# Redesigning an antibody Fv against a Maritalea tautomerase-domain protein

## The starting design

The starting design is an antibody Fv set against a 4-oxalocrotonate tautomerase domain-containing protein from Maritalea. All structures and effects on binding described here are computed, not measured.

Target sequence: MPLLHVKALPQSTQVNVPEVLRKTCIAIADAYGCPVEYVSATWQEIAPDHYVVGGQGGAVRQPTHTHPPVAELLCLKGKDEATIEATLQAAGQSLGEGLGLGGNVFVTYHQVGKGRIYDDGAVYK

Starting Fv: VH: EVQLVESGGGLVQPKGSLKLSCAASGFTFSDYSMNWVRQAPGKGLEWVARILDKDFKYVTYYADSVKDRFTISRDDSQSMLYLQMNNLKTEDTAMYYCVRERFDYWGQGTSVTVSS VL: DIQMTQSPASLSASVGETVTITCRASGNVLVLLAWFQQKQGKSPQLLVYNTNRLKDGVPSRFSGSGSGTQYSLKINSLQPEDFGSYYCQHPPATTSTFGGGTKLEIK

Co-folded model of the target and the binder:
Amino acid sequence: MPLLHVKALPQSTQVNVPEVLRKTCIAIADAYGCPVEYVSATWQEIAPDHYVVGGQGGAVRQPTHTHPPVAELLCLKGKDEATIEATLQAAGQSLGEGLGLGGNVFVTYHQVGKGRIYDDGAVYK
Amino acid sequence: EVQLVESGGGLVQPKGSLKLSCAASGFTFSDYSMNWVRQAPGKGLEWVARILDKDFKYVTYYADSVKDRFTISRDDSQSMLYLQMNNLKTEDTAMYYCVRERFDYWGQGTSVTVSS
Amino acid sequence: DIQMTQSPASLSASVGETVTITCRASGNVLVLLAWFQQKQGKSPQLLVYNTNRLKDGVPSRFSGSGSGTQYSLKINSLQPEDFGSYYCQHPPATTSTFGGGTKLEIK
């Protein structure tokens, strides 16, 4: 059940964030090996100047080559390294293309084991 | 070591039925999606069907060429993958391979010949 | 569904030569692309996954590359054991597709 959280500075008004997230869910599902309805994504905007690089002041809006959007991908434990790599690549590349940032995206993979998730009324085992 | 062993192939008449089996060992079968891939004599590879694992409710997918005629299934307690083939056609003649999720392990195949 | 167009369909080369086989996808596959080798009378074997990652035990003379819709398998310094058929594949969660294959023959 992949879950993508994206935190980013304000994007250009030409960017359709919901559509970027939808396409990214499809890309993640294909790489991870699950139906797309098992993939979710959320977006949280970082206030201007609240994203600092190298101890300098923050940026007001998304630069092309710095301050990459920070994404956290939460997945079930038990996927092999090939799947994890493909899923990270899919998430990062889809976000970068959709946001107009190329490779200027930062994605981390986080796994959680069975017995550690409450979903749809029960603890998932 | 990962092993996949197919069985159940043979000669069958058109419109007949056949059920293929694949015995899996050397890995936790229930953690993996599974595939069938076929290869007609002298031809390339054709993916046939996939069944996902329990975490994704055993959802199935089929190639258009076999949809509504073939049924993929699994028994995780016995580490078995199956392919029920109904209404067989001469173009279904092929070597059928049992293949693990990321296509990293293939069985040796079982031969199916459909002819009158 | 994504269609894979593989070229050339056949290729003759001598031991020691370098060859390249290409695969074009009908849509962006986001590097989810694999290459297989099949020797006469044997099951296919995975060579490359995720575009450029070699499966364990595959010689480093094999390399994969590509992005978007264009992908390649390169075999440097061909050895006698490299002759056979090669297939590309896009293996998403839903339907999977193989290229039509390339038969690599000794010249």
């Amino acid at each position: 059940m992949p879950l993508l959280h994206v935190k980013a500075l304000p994007q250009s008004t030409q960017v359709n964030v919901p559509e970027v997230l939808r396409k990214t869910c499809i890309a993640i599902a294909d790489a991870y090996g699950c139906p797309v309805e098992y993939v979710s994504a959320t977006w949280q905007e970082i206030a201007p100047d609240h994203y600092v690089v190298g101890g300098q002041g923050g940026a007001v809006r998304q630069p092309t080559h710095t301050h990459p959007p920070v994404a956290e991908l939460l997945c079930l434990k038990g996927k092999d390294e090939a799947t994890i790599e493909a899923t990270l690549q899919a998430a990062g590349q889809s976000l970068g293309e959709g946001l107009g940032l190329g490779g200027n995206v930062f994605v981390t993979y986080h796994q959680v084991g069975k017995g550690r998730i409450y979903d749809d009324g029960a603890v998932y085992k | 070591e990962v092993q996949l062993v197919e069985s159940g192939g043979g000669l069958v008449q058109p419109k007949g039925s056949l059920k293929l089996s694949c015995a899996a060992s050397g890995f936790t079968f229930s953690d993996y999606s599974m595939n069938w891939v076929r290869q007609a004599p002298g031809k390339g590879l054709e993916w046939v069907a996939r069944i996902l694992d329990k975490d994704f409710k055993y959802v199935t997918y089929y190639a258009d060429s076999v949809k509504d005629r073939f049924t993929i299934s699994r028994d995780d307690s016995q580490s078995m993958l199956y392919l029920q083939m109904n209404n067989l056609k001469t173009e279904d003649t092929a070597m059928y391979y049992c293949v693990r999720e990321r296509f990293d392990y293939w069985g040796q195949g079982t031969s199916v010949t459909v002819s009158s | 569904d994504i269609q894979m167009t593989q070229s050339p369909a056949s290729l003759s080369a001598s031991v020691g030569e370098t060859v390249t086989i290409t695969c074009r996808a009908s849509g962006n596959v986001l590097v989810l692309l694999a290459w297989f080798q099949q020797k006469q009378g044997k099951s296919p074997q995975l060579l490359v996954y995720n575009t450029n990652r070699l499966k364990d035990g595959v010689p480093s003379r094999f390399s994969g590359s590509g992005s978007g819709t264009q992908y390649s398998l390169k075999i440097n310094s061909l050895q006698p054991e490299d002759f056979g058929s090669y297939y590309c594949q896009h293996p998403p969660a839903t339907t999977s597709t193989f290229g039509g294959g390339t038969k690599l023959e000794i010249k």

Numbering is sequential along each chain rather than by an antibody scheme. Antibody residues are marked VH or VL, and unmarked residues belong to the target.

VH Leu52 and VH Phe56, in CDR-H2, lie against the target loop containing Pro35. Nearby, VH Asp55 pairs with Lys114 and hydrogen-bonds to Tyr124, while VH Glu101 in CDR-H3 forms a salt bridge with Lys79. VL covers two helical stretches, one around Asp30 and the other running from Glu81 to Glu97. Each design is compared with the parent sequence, meaning the best one so far.

## Design 1: VL P92A and A93V

With P92A and A93V together in CDR-L3, predicted affinity increases. VL Ala92 only grazes Asp30, where the proline made firmer contact. VL Val93 keeps the alanine's contacts with Gly33 and Cys34, and now also rests against Asp30 and hydrogen-bonds to it through the backbone.

The larger valine may fill this helix-to-loop junction better, and removing proline may let the backbone adjust, but their contributions cannot be separated. Both replacements enter the parent sequence.

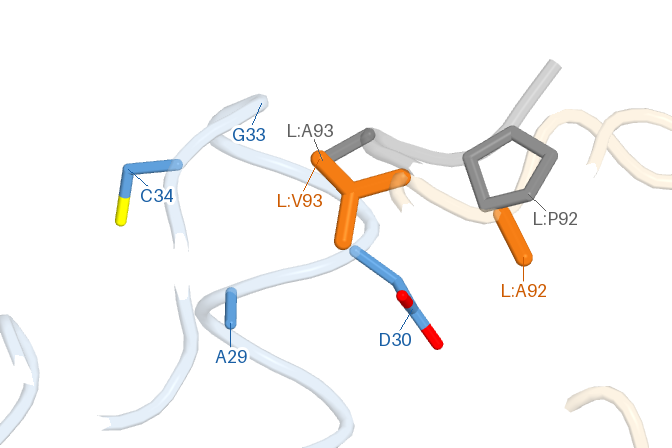
VL P92A and A93V beside Asp30, Gly33 and Cys34, with old side chains gray, new ones orange and target residues blue. The close-ups each come from a single predicted structure, whose polar contacts are dashed; the discussion ignores those that don't recur across predictions.

## Design 2: VL R53M

The CDR-L2 replacement R53M is predicted to be neutral. VL Arg53 lies along the helical residue Glu85 and forms a salt bridge with it, whereas methionine keeps only the close contact. The charge pair therefore seems dispensable here, perhaps because exposed salt bridges compete with water. The parent sequence is unchanged.

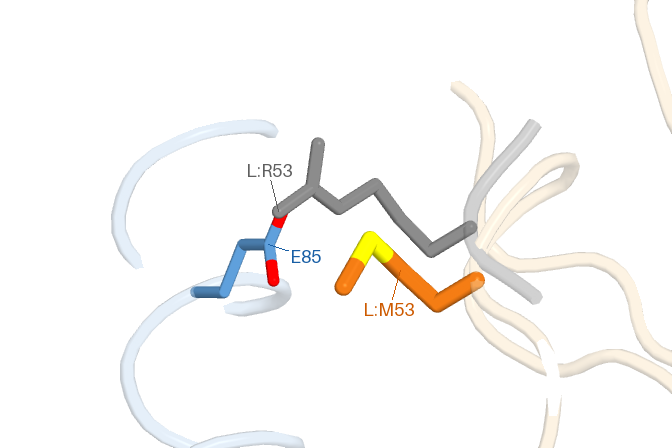
VL R53M next to Glu85.

## Design 3: VL R53E and A92H

When R53E is combined with A92H, computed binding goes down sharply. VL Glu53 puts a negative charge beside Glu85 in place of the salt bridge. VL His92 gains a hydrogen bond to Asp30, but the backbone bond from VL Val93 to that residue disappears, as does the pairing of VH Asp55 with Lys114.

Repulsion could well cost more than simply removing the charge, although the histidine may share the blame. Neither replacement is kept.

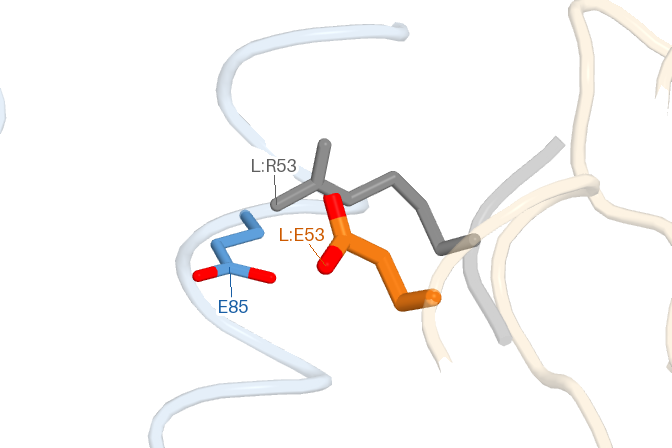
VL R53E next to Glu85.

## Design 4: VL L32V

The design carrying L32V in CDR-L1 ranks worse. VL Leu32 covers Asp30 and Ala31, while the shorter valine scarcely reaches Ala31. VL Val93 also loses its hold on Asp30, and VH Lys54 comes near the like-charged Lys114. Despite a new contact between VL Leu30 and Ala27, the leucine's reach appears important for seating this region, and it stays.

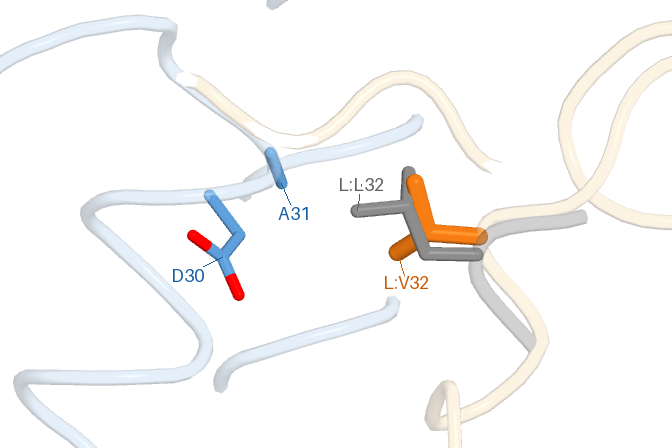
VL L32V facing Asp30 and Ala31.

## Design 5: VH R102V and VL V31I

Predicted affinity decreases with VH R102V in CDR-H3 and VL V31I in CDR-L1. VH Arg102 rests against Thr83, but valine only brushes Thr83 and Asp80. VL residue 31 shifts its contact along the helix from Gln93 to Gln89, and the salt bridge from VH Asp55 to Lys114 is lost. Shortening the arginine is a plausible cause, though either replacement could contribute. Both are discarded.

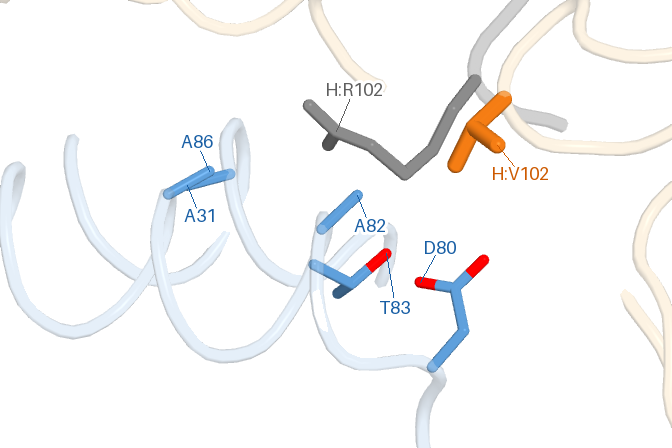
VH R102V near Asp80 and Thr83.

## Design 6: VL N50R

N50R, in CDR-L2, is predicted to be strongly deleterious. VL Asn50 sits against Ala86 in the parent sequence, but the arginine design yields no reliable binding arrangement, so its contacts cannot be interpreted. A long side chain may simply not fit this close to the helix, even with acidic Glu85 nearby. Asparagine is retained.

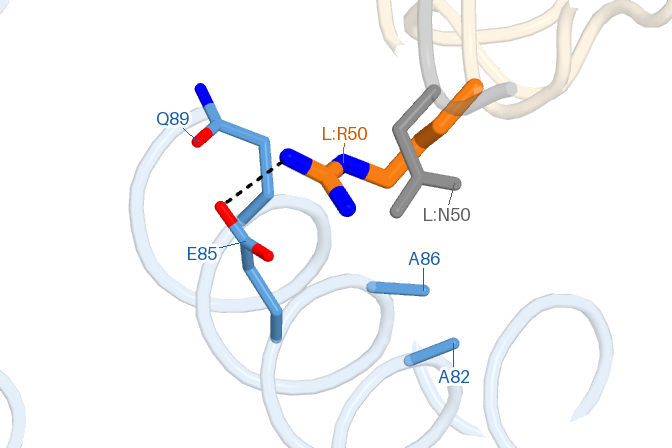
VL N50R near Ala82, Glu85, Ala86 and Gln89.

## Design 7: VH K57H

With K57H in CDR-H2, computed binding is essentially unchanged. The lysine makes only glancing contact with Tyr38, whereas histidine lies against it and forms a hydrogen bond. An added hydrogen bond need not bring a net gain, since both partners must give up bonds to water. The replacement is not carried forward.

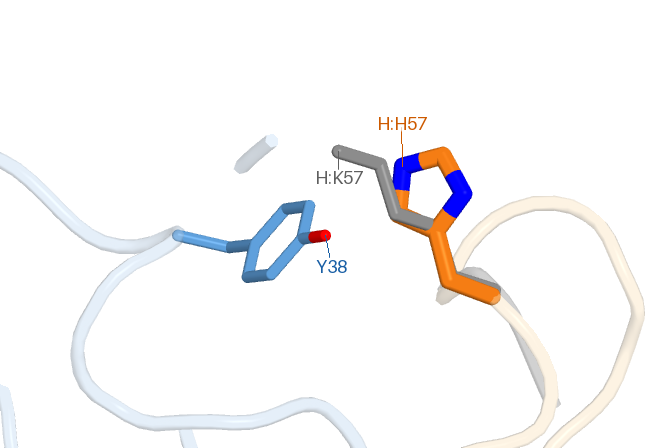
VH K57H beside Tyr38.

## Design 8: VH D53E

The CDR-H2 replacement D53E is predicted to be beneficial. Aspartate falls just short of a useful contact with the loop residue Lys79, but glutamate forms a salt bridge with it. The charge is the same, so the gain probably comes from the reach of one extra methylene group. VH Glu53 joins the parent sequence.

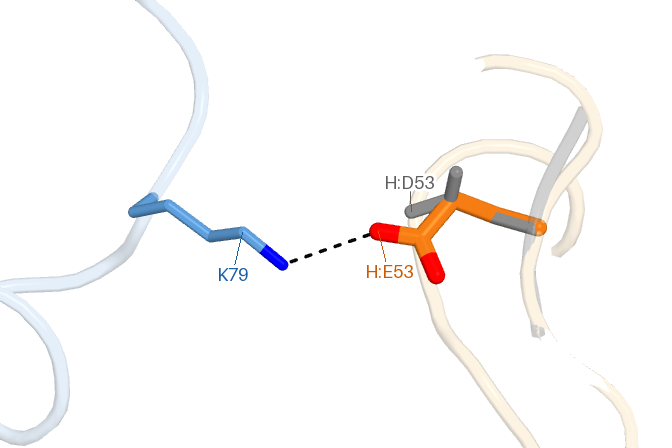
VH D53E beside Lys79.

## Design 9: VL K55R

K55R in CDR-L2 leaves predicted affinity about the same. Neither lysine nor arginine makes a lasting contact with the target, and the charge is conserved. A new contact between VH Arg102 and Ala82 brings no evident benefit, so the lysine remains.

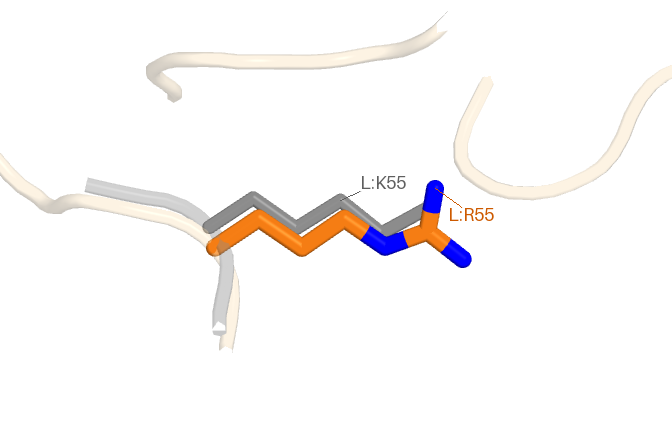
VL K55R, with no target residue close enough to be drawn.

## Design 10: VL Y49Q

Computed binding goes up with the framework replacement Y49Q. The tyrosine lies against Ala82, near the start of the helix, while glutamine hardly meets it. The gains appear in neighboring residues: VL Asn50 hydrogen-bonds to Glu85, and VL Arg53 settles against Glu81 and Ala82.

Removing the bulky ring may let CDR-L2 fit the helix more closely. VL Gln49 becomes part of the parent sequence.

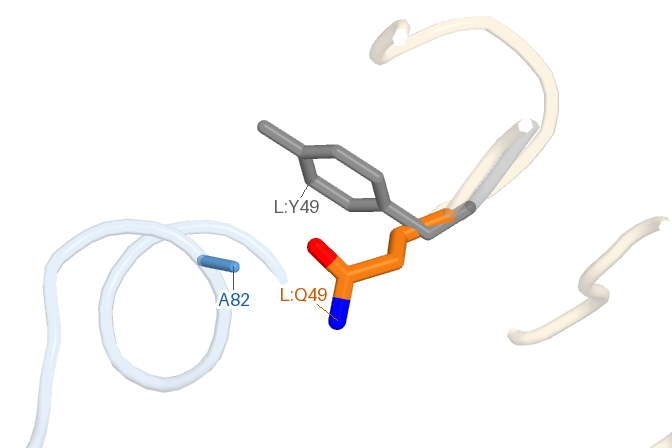
VL Y49Q beside Ala82.

## Design 11: VL L32F and N50D

Pairing L32F with N50D gives a design that ranks far worse. VL Phe32 keeps Ala31 and reaches Ala86 and Ala90, but gives up Asp30. VL Asp50 loses the asparagine's hydrogen bonds to Glu85 and the Ala82 backbone, and only skims Ala86 and Gln89. Contacts with Gln93, Glu81 and Asp30 are lost elsewhere in VL, although VH Arg102 gains Thr83.

Aspartate lacks the amide that donates hydrogen bonds and brings negative charge near Glu85, which may explain the decline. The larger ring could also displace its neighbors. Both replacements are dropped.

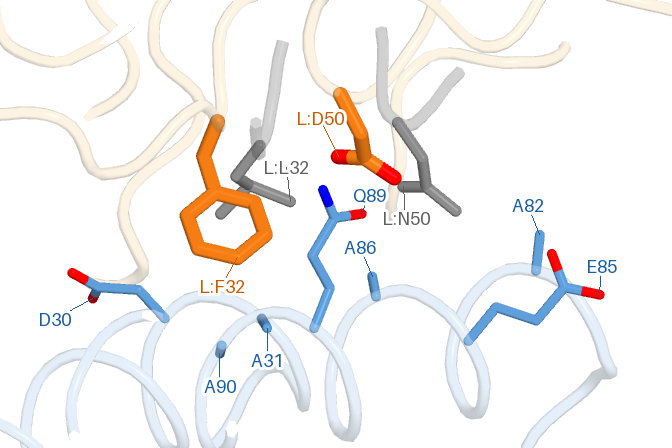
VL L32F and N50D among Asp30, Ala31, Ala82, Glu85, Ala86 and Ala90.

## Design 12: VH F56Y

In CDR-H2, F56Y is predicted to be neutral. Both rings nestle against Tyr32, Cys34, Pro35 and Tyr38, and the tyrosine hydroxyl adds hydrogen bonds to Tyr32 and the Met1 backbone. The shared ring appears to do the work, with the new bonds perhaps only repaying the cost of burying a polar group. Phenylalanine stays.

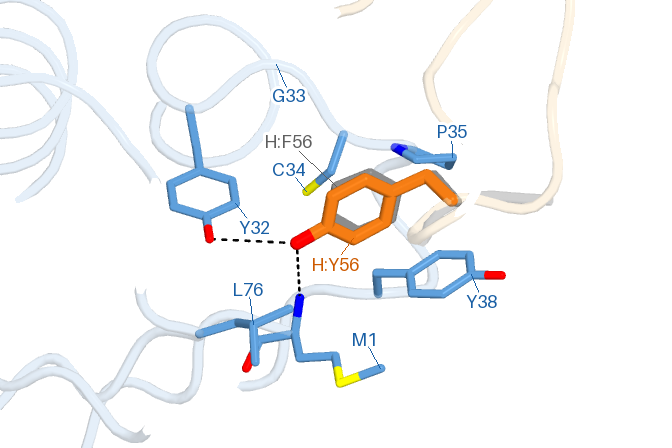
VH F56Y among Met1, Tyr32, Cys34, Pro35 and Tyr38.

## Design 13: VH D55E and VL L30M

Together, VH D55E in CDR-H2 and VL L30M in CDR-L1 decrease predicted affinity. VH Glu55 abandons Lys114 and Tyr124 for Leu76 and a hydrogen bond to the Met1 backbone. VL Met30 keeps Gln93 and adds Ser94. New salt bridges link VH Asp31 to Lys114 and VH Lys57 to Asp120, but VL Asn28 loses its hydrogen bond to Glu97, VL Asn50 loses its bond to Glu85, and VL Val31 leaves Gln93.

Lengthening an acid that already reaches its partners may pull it out of position, although the methionine's effect is not isolated. The parent sequence stands.

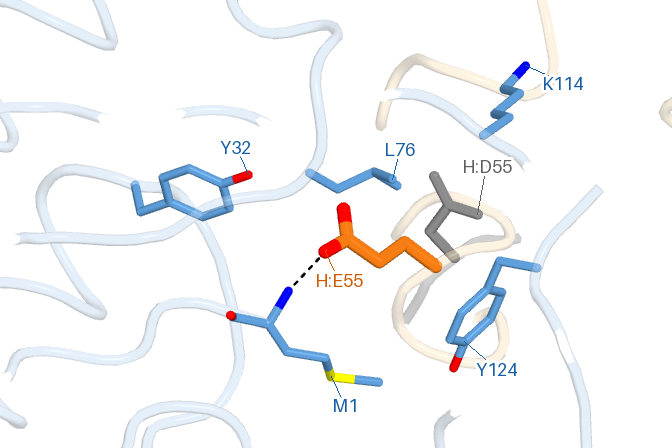
VH D55E near Met1, Leu76, Lys114 and Tyr124.

## Design 14: VH F56L and VL R53F

The combination of VH F56L and VL R53F ranks worse. VH Leu56 retains Cys34 and Tyr38 but misses Tyr32 and Pro35. VL Phe53 touches Glu85 without the arginine's salt bridge or its contacts with Glu81 and Ala82, and VL Asn50 no longer bonds to Glu85. Both sites lose coverage, so either could account for the result. Neither replacement is adopted.

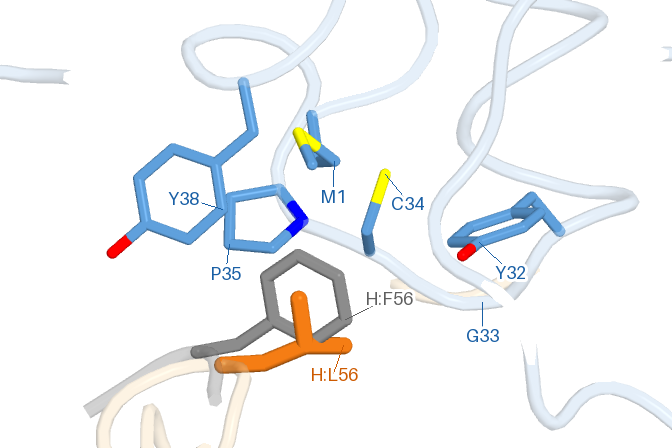
VH F56L near Tyr32, Cys34, Pro35 and Tyr38.

## Design 15: VH R102K and VL N28L

Computed binding goes down with VH R102K and the CDR-L1 replacement N28L. In the current parent sequence, VH Arg102 hydrogen-bonds to the Ala31 backbone, whereas lysine rests against Thr83. VL Leu28 cannot reproduce the asparagine's hydrogen bond to Glu97. VL Leu30 and VL Val31 also leave Gln93, and the bond from VL Asn50 to Glu85 is lost.

Positive charge alone does not preserve the arginine's contact, but the cost could equally lie in CDR-L1. Both replacements are set aside.

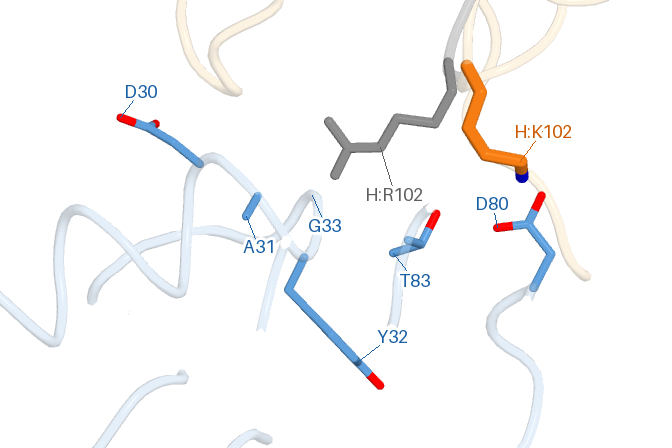
VH R102K near Ala31 and Thr83.

## Design 16: VH R102E

On its own, R102E is predicted to be deleterious. Glutamate trades the bond to the Ala31 backbone for hydrogen bonds to the side chain and backbone of Thr83, but presses against the like-charged Asp80. VH Asp31, VH Glu53 and VH Asp55 gain contacts with Lys77, while VL Asn50 loses its bond to Glu85.

Repulsion and the loss of arginine's long reach probably outweigh the new contacts. Arginine is kept.

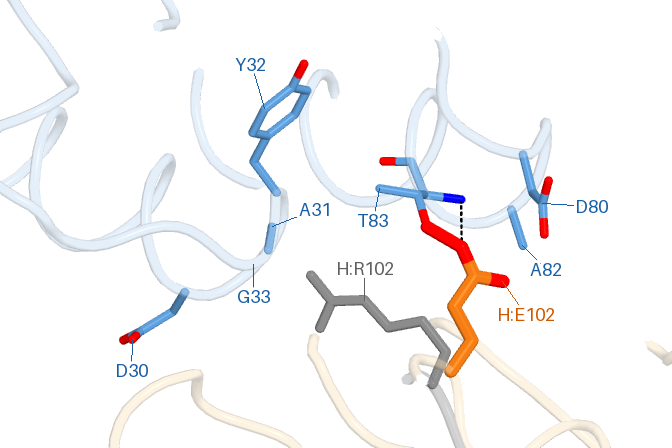
VH R102E near Ala31, Asp80 and Thr83.

## Design 17: VH F56I

Predicted affinity decreases with F56I. Isoleucine keeps Cys34, Pro35 and Tyr38 but, like leucine, misses Tyr32. Since tyrosine is tolerated, this site appears to need the breadth of an aromatic ring as well as hydrophobicity. The replacement is not retained.

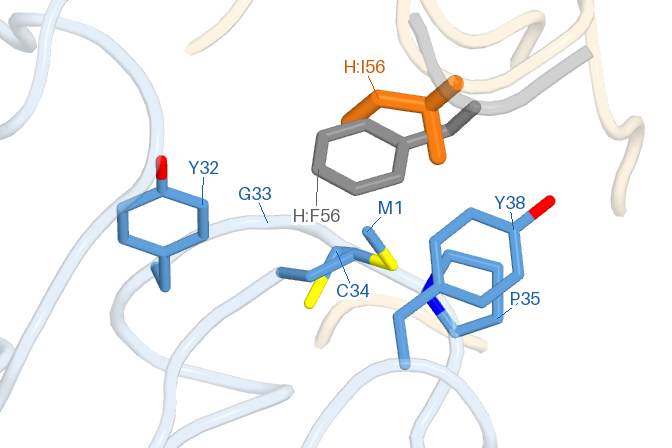
VH F56I among Tyr32, Cys34, Pro35 and Tyr38.

## The final design

Design 10 is the best overall, carrying VH D53E and VL Y49Q, P92A and A93V. It ranks far better than the starting design, and its interface is predicted with confidence.

Final Fv: VH: EVQLVESGGGLVQPKGSLKLSCAASGFTFSDYSMNWVRQAPGKGLEWVARILEKDFKYVTYYADSVKDRFTISRDDSQSMLYLQMNNLKTEDTAMYYCVRERFDYWGQGTSVTVSS VL: DIQMTQSPASLSASVGETVTITCRASGNVLVLLAWFQQKQGKSPQLLVQNTNRLKDGVPSRFSGSGSGTQYSLKINSLQPEDFGSYYCQHPAVTTSTFGGGTKLEIK

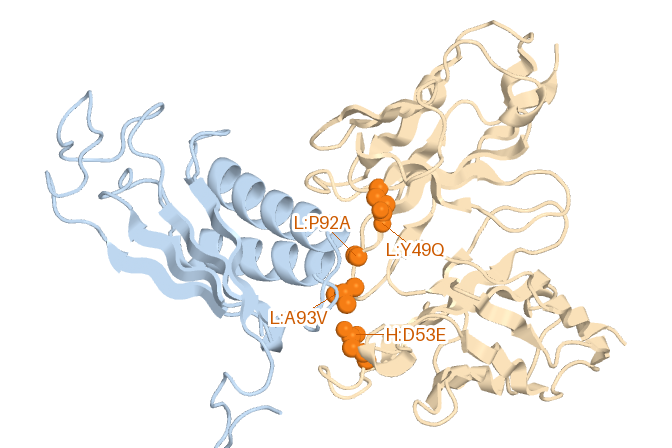
The final complex, with the target pale blue, the Fv pale orange and side chains that differ from the start shown as orange spheres.

## What the predictions favor against this target

In VH, the predictions favor an aromatic ring at position 56 to span Tyr32, Cys34, Pro35 and Tyr38. The target's lysines suit acids of matching length: glutamate at VH 53 joins VH Glu101 at Lys79, while aspartate at VH 55 meets Lys114 and Tyr124. Arginine remains the preferred residue at VH 102, where it reaches the Ala31 backbone.

In VL, the patch from Asp30 to Cys34 is best served by leucine at position 32 and the Ala92–Val93 pair. Against the helix carrying Ala82 and Glu85, the predictions favor a compact amide at VL 50 and glutamine over tyrosine at VL 49. Arginine suits VL 53, although methionine is tolerated in an earlier parent sequence. VL Asn28, Leu30 and Val31 cover the helix's far end, but none is tested alone.

The predictions argue against arginine at VL 50, shortening VL Leu32, an aliphatic residue at VH 56 and an acid at VH 102. Acids facing Glu85 also look unfavorable, though they appear only in paired replacements. Extra hydrogen bonds alone are no assurance of better predicted binding.